The target was an Ig-like domain-containing protein from Dikarya, possibly a single domain of the full protein. Its site combined a helical surface of hydrophobic and charged side chains with neighbouring glycine-rich loops.

Target sequence: MFGTKHLTVLAAVVALASAKPALDKRSVTCLRVGQTATAQWTNAAGQTCTWTGAVGSNFGTNSVNGGDYSCNGRCGAGCTGTAIGNAYTQDCFTHDICSYFENASGGASDPNCGAAFDAAIDDTATGSLRGCGQTNPSNPASPPSNRPSCS

Starting minibinder, 72 residues: QIEIYIIWSKKVRVEGKDFEIYFLKVKKGKGEHYELIIFRVIDGKLIPINLVIFHDKDDFEHTKEWFKKLLQ

Predicted structure:
């Protein structure tokens, strides 16, 4: 088996000027696998949608967008994380649930879930670096039986 | 053949703990994808604690720019 590693070192010179200390001021809401949590988002029509269910739930694959929803609440798609330290957070839960029910495919540009995507990106950094890590569950796939309430 | 390119990386210390963060482009034969991997550093050893895989370059670039702002 052939492997070629081609490393390009990107030299990032951090300016000595006072950079905004964003990470130290950020908060993150860690979630526990197995707890009940509520996702809330604003859809493209301007309605507020909510869905309540288990963190770490496995909805399986969304057949419309192809996304992996096997570890809902994890910061990152599905259960593809690492042996330890998989961050589970409120914002990553909200993005996973939003993107599942809205069939999101546009990341930050998605008209339904784009704001949730950005919040999940922030939590991917803060949750990983500030201790929201857990072991992924091994739940069998079970599509949700309840739908979001939008109004 | 697997080729790995570091697009951006940063070493940070948060609450007394050391981490290394890598944004990577990974080429596998004719295919490619992007990864964000976060390592905890203990005694000079890198322990992976999160892995995020991107197939959409725009999502990867957007995420990378967000991390750059957050961690500056």
């Amino acid at each position: 088996m052939f492997g070629t590693k081609h490393l390009t070192v990107l030299a990032a010179v951090v300016a000595l000027a006072s950079a905004k200390p964003a990470l130290d001021k950020r908060s993150v809401t860690c979630l526990r696998v197995g707890q009940t949590a509520t996702a809330q988002w604003t859809n493209a029509a301007g309605q507020t949608c909510t869905w309540t269910g288990a963190v770490g739930s496995n909805f399986g694959t969304n057949s419309v967008n192809g996304g992996d929803y096997s570890c809902n609440g994890r910061c990152g798609a599905g259960c593809t994380g690492t042996a330890i330290g998989n961050a589970y957070t409120q914002d990553c839960f909200t993005h996973d649930i939003c993107s599942y029910f809205e069939n999101a495919s546009g990341g930050a540009s998605d008209p339904n879930c784009g704001a949730a995507f950005d919040a999940a990106i922030d939590d991917t950094a803060t949750g990983s670096l500030r201790g929201c890590g857990q072991t992924n569950p091994s739940n069998p796939a079970s599509p949700p039986s309840n739908r979001p309430s939008c109004s | 053949q697997i080729e790995i390119y570091i697009i951006w990386s940063k070493k940070v210390r948060v609450e007394g703990k050391d981490f290394e963060i890598y944004f990577l482009k990974v080429k596998k034969g004719k295919g490619e994808h992007y990864e964000l991997i976060i390592f905890r550093v203990i005694d000079g050893k890198l322990i992976p604690i999160n892995l995020v895989i991107f197939h959409d370059k725009d999502d990867f670039e957007h995420t990378k720019e967000w991390f750059k702002k957050l961690l500056q």

In the starting model, the binder's helix lay against the target's Phe117 to Ala125 stretch and reached Leu23. The binder's fourth strand followed the target loop from Arg74 to Thr82, while its first two strands covered target Leu129. All structures and binding effects described here were computed predictions, and none was measured in an experiment. Each candidate was made from, and compared with, the best design up to that point, called the parent.

## Candidate 1: Glu3Ala

Glu3Ala, in the binder's first strand, gave higher predicted affinity. Neither the glutamate nor the alanine made a steady contact with the target, so the contacts did not explain the gain. The mutation was carried forward.

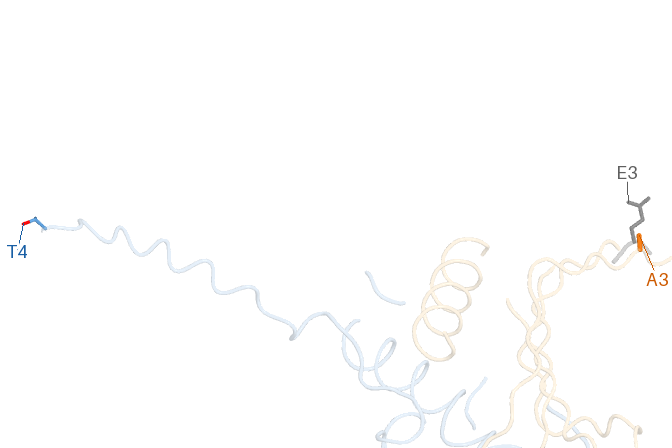
Glu3Ala is shown with target Thr4, with the old side chain in gray, the new one in orange and the target in blue. In every panel, a dashed line is a polar contact in that particular model; the discussion ignores those that don't recur across predictions.

## Candidate 2: Trp66His

With Trp66His in the binder's helix, predicted affinity was much lower. The tryptophan had rested against target Asp118, Ile121 and Asp122 and hydrogen-bonded to Asp122. Histidine kept only Ile121, and binder Leu70 also lost its contact with target Leu23. The smaller ring probably could not span this part of the target helix. The parent was retained.

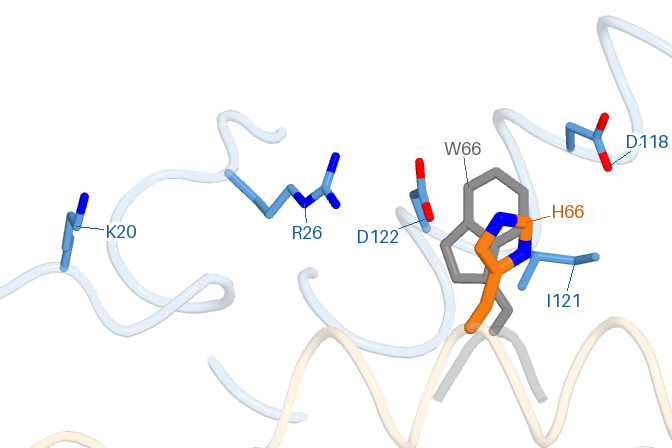
Trp66His is shown with target Lys20, Arg26, Asp118, Ile121 and Asp122.

## Candidate 3: Trp66Arg

Trp66Arg left predicted affinity about the same. Arginine lay against target Asp118, Ile121 and Asp122, as tryptophan had, and formed salt bridges with both aspartates. Its long, positively charged side chain may have made up for the loss of the broad aromatic ring. With no clear gain, the parent kept Trp66.

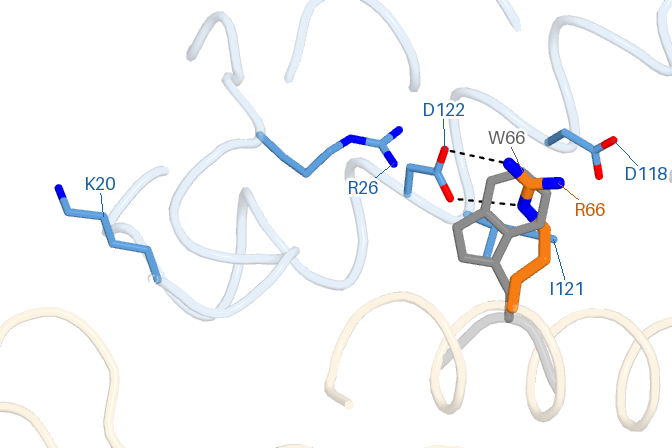
Trp66Arg appears beside target Lys20, Arg26, Asp118, Ile121 and Asp122.

## Candidate 4: Ile53Leu

Predicted affinity was essentially unchanged by Ile53Leu, in the fourth strand. Isoleucine had only grazed target Thr80, whereas leucine settled against it, and binder Leu70 gained a contact with target Ala22. The two side chains differ in branching but not in size, and the added contacts brought no evident benefit. The mutation was not kept.

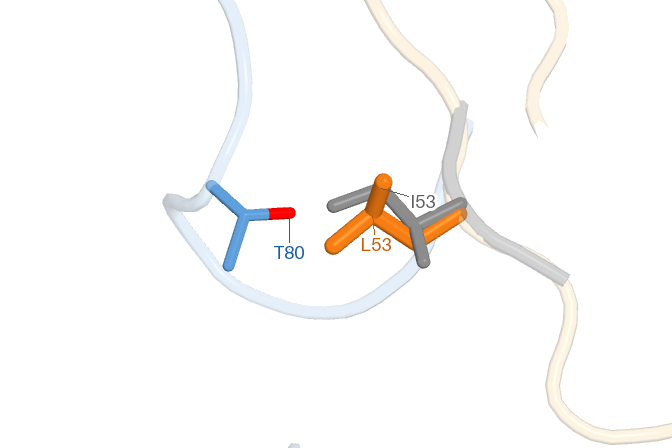
Ile53Leu is drawn next to target Thr80.

## Candidate 5: Ile47Val

Ile47Val, also in the fourth strand, made little difference to predicted affinity. Shortening the side chain by one carbon removed a glancing contact with target Ile84, which suggested that this contact had contributed little. The parent stayed as it was.

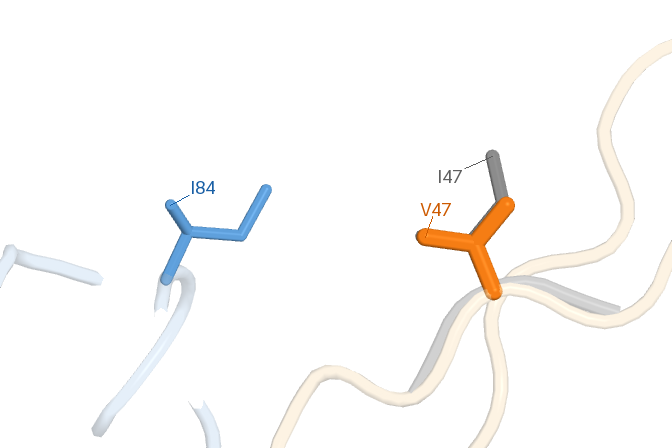
Ile47Val is shown with target Ile84.

## Candidate 6: Leu70Val and Leu71Glu

Together, Leu70Val and Leu71Glu at the end of the binder's helix made predicted affinity much lower. In the parent, both leucines had touched target Leu23, and Leu70 had also reached target Arg26. The candidate could not be placed reliably on the target, so its contacts were unknown. Shortening one leucine and replacing the other with a charged residue may have disrupted a hydrophobic patch, but their effects could not be separated. Both were discarded.

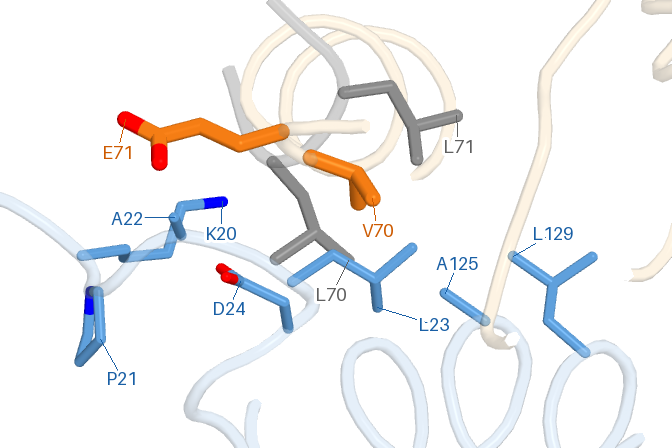
Leu70Val and Leu71Glu are overlaid on the parent's pose, with target Lys20 to Asp24, Ala125 and Leu129.

## Candidate 7: His62Leu and Leu70Phe

The helix mutations His62Leu and Leu70Phe gave far lower predicted affinity. Binder His62 had contacted target Ala108, Phe117 and Ile121 and hydrogen-bonded to Asp118, while Leu70 had lain against target Leu23 and Arg26. No dependable binding arrangement emerged for the candidate. A leucine side chain cannot make histidine's hydrogen bond, and phenylalanine needs more room than leucine, so either mutation could have been responsible. Neither was kept.

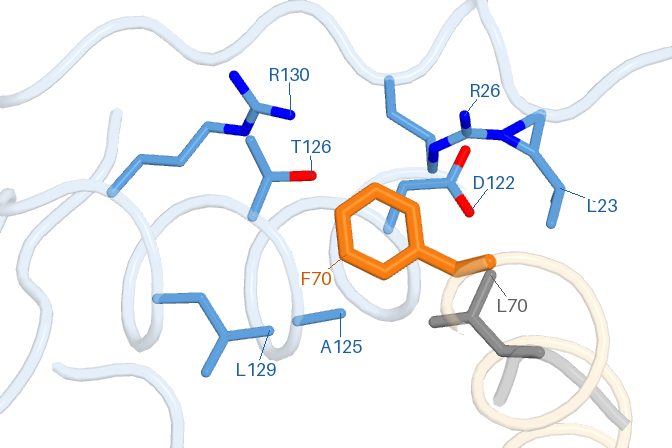
Leu70Phe is shown among target residues including Leu23, Arg26, Asp122 and Leu129.

## Candidate 8: Ile6Thr and Leu51Lys

Predicted affinity was higher with Ile6Thr in the first strand and Leu51Lys in the fourth. Position 6 had no stable target contact before or after. Lys51 did what leucine had done, lying against target Gly81 and hydrogen-bonding through its backbone to target Arg74. Such a bond does not require a particular side chain, which may explain why lysine fitted. The unchanged contacts did not account for the gain, however, and neither mutation could be credited alone. Both joined Glu3Ala in the new parent.

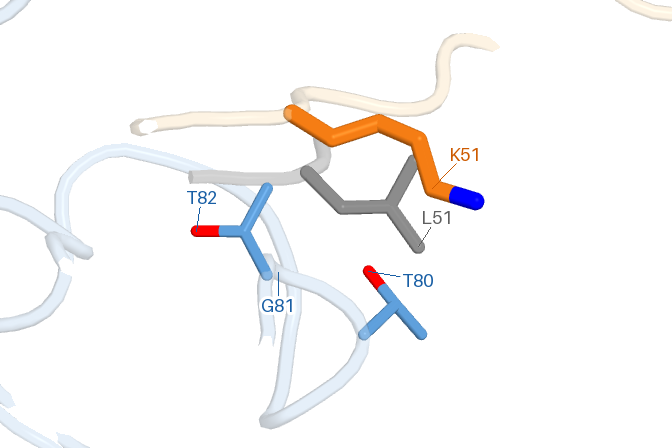
Leu51Lys appears alongside target Thr80, Gly81 and Thr82.

## Candidate 9: Pro48Tyr

Pro48Tyr, in the fourth strand, resulted in much lower predicted affinity. Proline had rested on target Thr82. Tyrosine instead lay against target Gly81, hydrogen-bonded to that residue's backbone, and used its own backbone to bond with Thr82.

The neighbours shifted too. Binder Ile49 exchanged its backbone hydrogen bond with target Asn86 for one with Thr82 and gained contacts with Ile84 and Gly85, while binder Lys51 lost both Arg74 and Gly81 of the target. The rigid proline may have held the strand in an alignment worth more than the new contacts. It stayed in the parent.

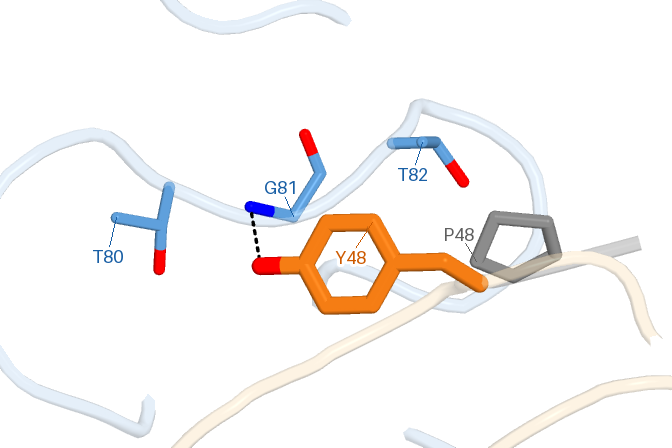
Pro48Tyr is drawn with target Thr80, Gly81 and Thr82.

## Candidate 10: Asn50Ser

After Asn50Ser, in the same strand, predicted affinity was far lower. The asparagine had hydrogen-bonded to target Arg74, Ser128 and the backbone of Cys75, linking the loop and helical parts of the site. Serine only brushed target Cys75, Thr124 and Ser128. Its short hydroxyl side chain probably lacked the reach of the amide, which offers separate donor and acceptor groups. Asn50 was retained.

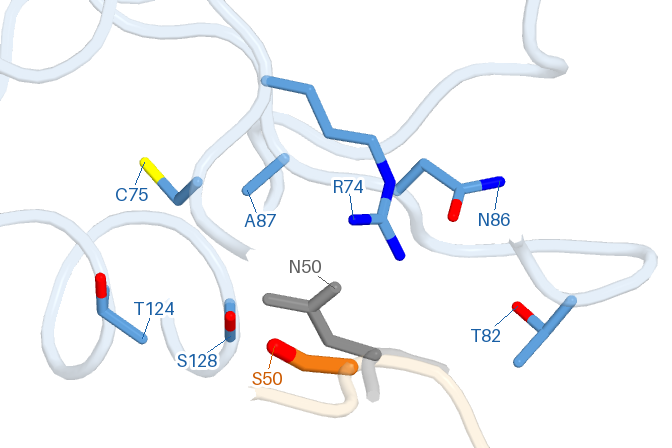
Asn50Ser is shown among target residues including Arg74, Cys75, Thr124 and Ser128.

## Candidate 11: Thr63Tyr

Thr63Tyr, in the binder's helix, sharply lowered predicted affinity. Threonine had sat against target Ile121, and with tyrosine the binder had no trustworthy placement. A large ring may not have fitted where the two helices met, although there were no new contacts to confirm this. The parent was unchanged.

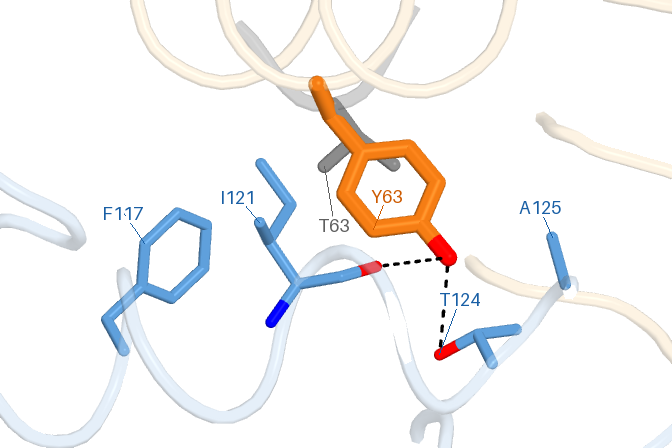
Thr63Tyr appears with target Phe117, Ile121, Thr124 and Ala125.

## Candidate 12: Glu15Asp and Thr63Val

Combining Glu15Asp, in the loop after the first strand, with Thr63Val gave much lower predicted affinity. Asp15 preserved the salt bridge to target Arg130, and Val63 kept the contact with target Ile121 while adding Phe117. Elsewhere, binder Ile49 gained target Ile84 and binder Lys51 lost target Gly81. These modest shifts did not readily explain so large a drop. The shorter acid, the missing threonine hydroxyl or both may have mattered, and neither mutation was carried forward.

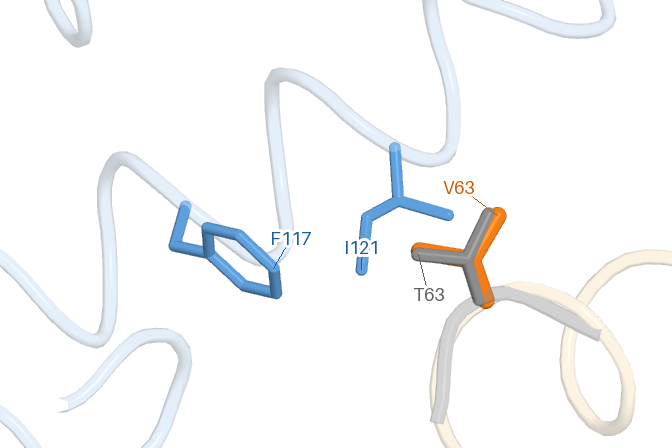
Thr63Val is shown beside target Phe117 and Ile121.

## Candidate 13: Thr63Glu

Predicted affinity was far lower for Thr63Glu than for the parent. The candidate's position on the target was too uncertain to assign contacts. Glutamate would have brought a longer, charged side chain to threonine's place against hydrophobic target Ile121, on a helix that already carried aspartates. That was plausibly a poor match, and the mutation was dropped.

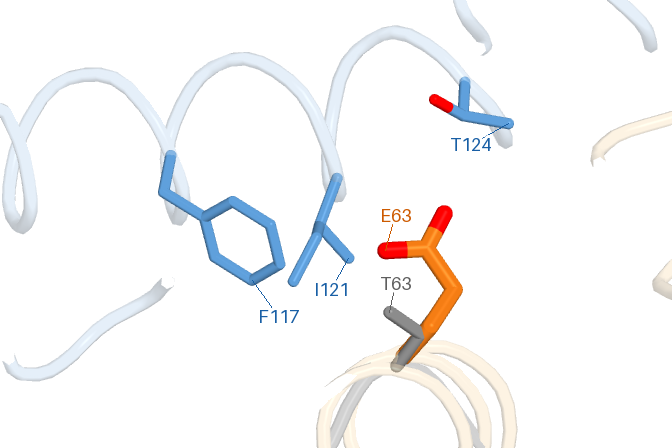
Thr63Glu is overlaid on the parent's pose, with target Phe117, Ile121 and Thr124.

## Candidate 14: Asn50Thr and Trp66Met

Asn50Thr paired with Trp66Met yielded much lower predicted affinity. The pair replaced both the amide that had bonded to target Arg74, Cys75 and Ser128 and the ring that had covered target Asp118, Ile121 and Asp122. No reliable complex was obtained. The Asn50Ser result made loss of the amide a plausible cause, but methionine's share remained unknown. The parent was retained.

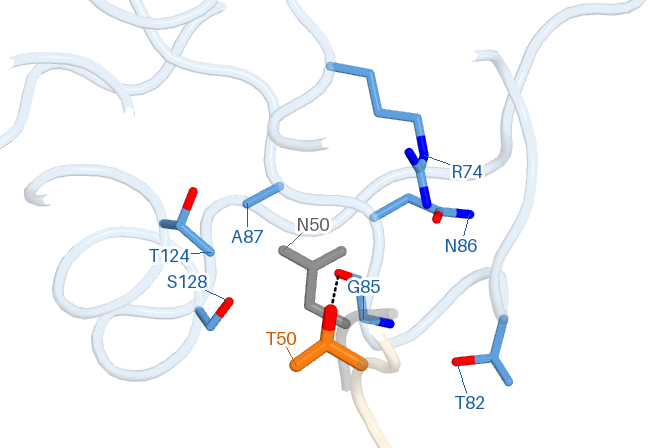
Asn50Thr is drawn among target residues including Arg74, Asn86, Thr124 and Ser128.

## Candidate 15: Thr63Ile

With Thr63Ile, predicted affinity was much lower. Isoleucine shares threonine's branching and might have been expected to suit target Ile121, yet the candidate had no well-defined placement. Tyrosine, glutamate and isoleucine were all larger than threonine, and the similarly sized valine, tested only in a pair, lacked its hydroxyl. The position therefore seemed to prefer a small polar side chain, and Thr63 stayed.

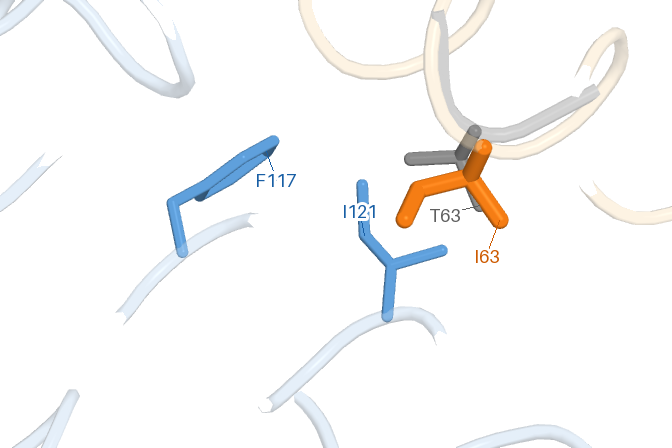
Thr63Ile is overlaid on the parent's pose beside target Phe117 and Ile121.

## Candidate 16: Trp66Arg

Trp66Arg, now made in the parent carrying Ile6Thr and Leu51Lys, gave higher predicted affinity. Arginine again preserved the packing against target Asp118, Ile121 and Asp122, and replaced tryptophan's hydrogen bond to Asp122 with salt bridges to both aspartates. Binder Leu70 shifted its packing from target Leu23 to Asp122.

Matching a positive charge to this acidic patch probably helped. The same salt bridges had brought no clear gain in candidate 3, however, so the benefit may have depended on the rest of the binder. Arg66 was carried forward.

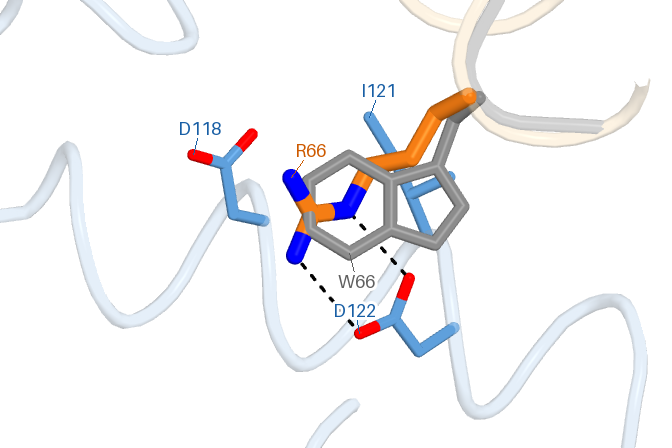
Trp66Arg is shown with target Asp118, Ile121 and Asp122.

## Candidate 17: Arg66Lys

Arg66Lys made predicted affinity far lower. Lysine kept the contact with target Ile121 and the salt bridge to Asp122, but the bridge to Asp118 gave way to a hydrogen bond with that residue's backbone, and packing against both aspartates was lost. Positive charge alone was apparently insufficient. Arginine's broad, flat guanidinium group, like tryptophan's ring, probably covered the patch in a way that lysine and histidine could not. The parent kept Arg66.

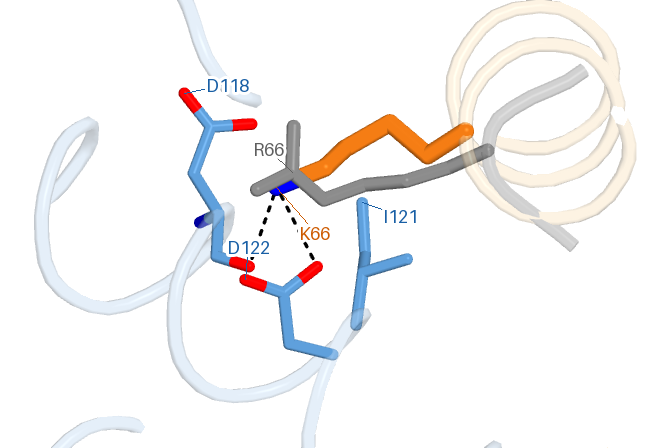
Arg66Lys appears beside target Asp118, Ile121 and Asp122.

## Candidate 18: Glu15Gln and Lys69Ser

Predicted affinity was lower with Glu15Gln in the loop and Lys69Ser in the helix. Neutral glutamine lost the salt bridge to target Arg130 and only skimmed that residue and Leu129. Position 69 made marginal contact with target Ala22 both before and after. The lost charge pair was the likelier cause, although the mutations were not tested separately. Neither was adopted.

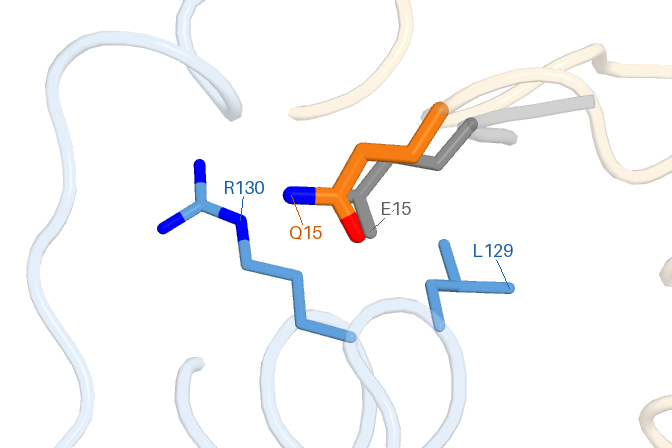
Glu15Gln is drawn with target Leu129 and Arg130.

## The final design and the target's preferences

The best design overall was candidate 16, which carried Glu3Ala, Ile6Thr, Leu51Lys and Trp66Arg. Its predicted affinity was much higher than that of the starting design, and its interface was modelled with confidence.

Final sequence: QIAIYTIWSKKVRVEGKDFEIYFLKVKKGKGEHYELIIFRVIDGKLIPINKVIFHDKDDFEHTKERFKKLLQ

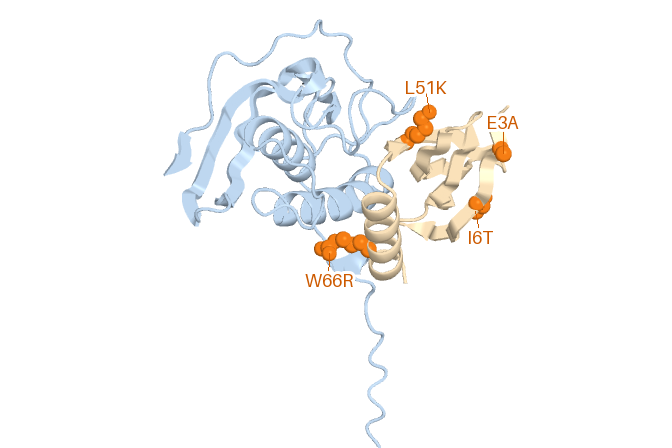
The whole final complex is shown with the target in pale blue, the binder in pale orange and the side chains that differ from the start as orange spheres.

On the binder's helix, the predictions favored a side chain at position 66 that spanned target Asp118, Ile121 and Asp122. Arginine matched or exceeded tryptophan there, whereas histidine and lysine fell well short. They also favored small, polar Thr63 against target Ile121 over larger or charged replacements. Keeping His62, Leu70 and Leu71 appeared prudent, although these were changed only in pairs.

Along the fourth strand, the predictions favored rigid Pro48 against target Thr82 and the amide of Asn50 between target Arg74, Cys75 and Ser128, flanked by backbone hydrogen bonds from binder positions 49 and 51. Glutamate seemed preferable at position 15, opposite target Arg130, again on paired evidence. Hydrophobic binder residues Val12, Val14, Phe19 and Ile21 covered target Leu129, and Phe67 lay on the target helix, but none was varied. The main changes to avoid, according to the predictions, were enlarging position 63, shortening Asn50, disturbing the strand at Pro48 and narrowing the coverage at position 66.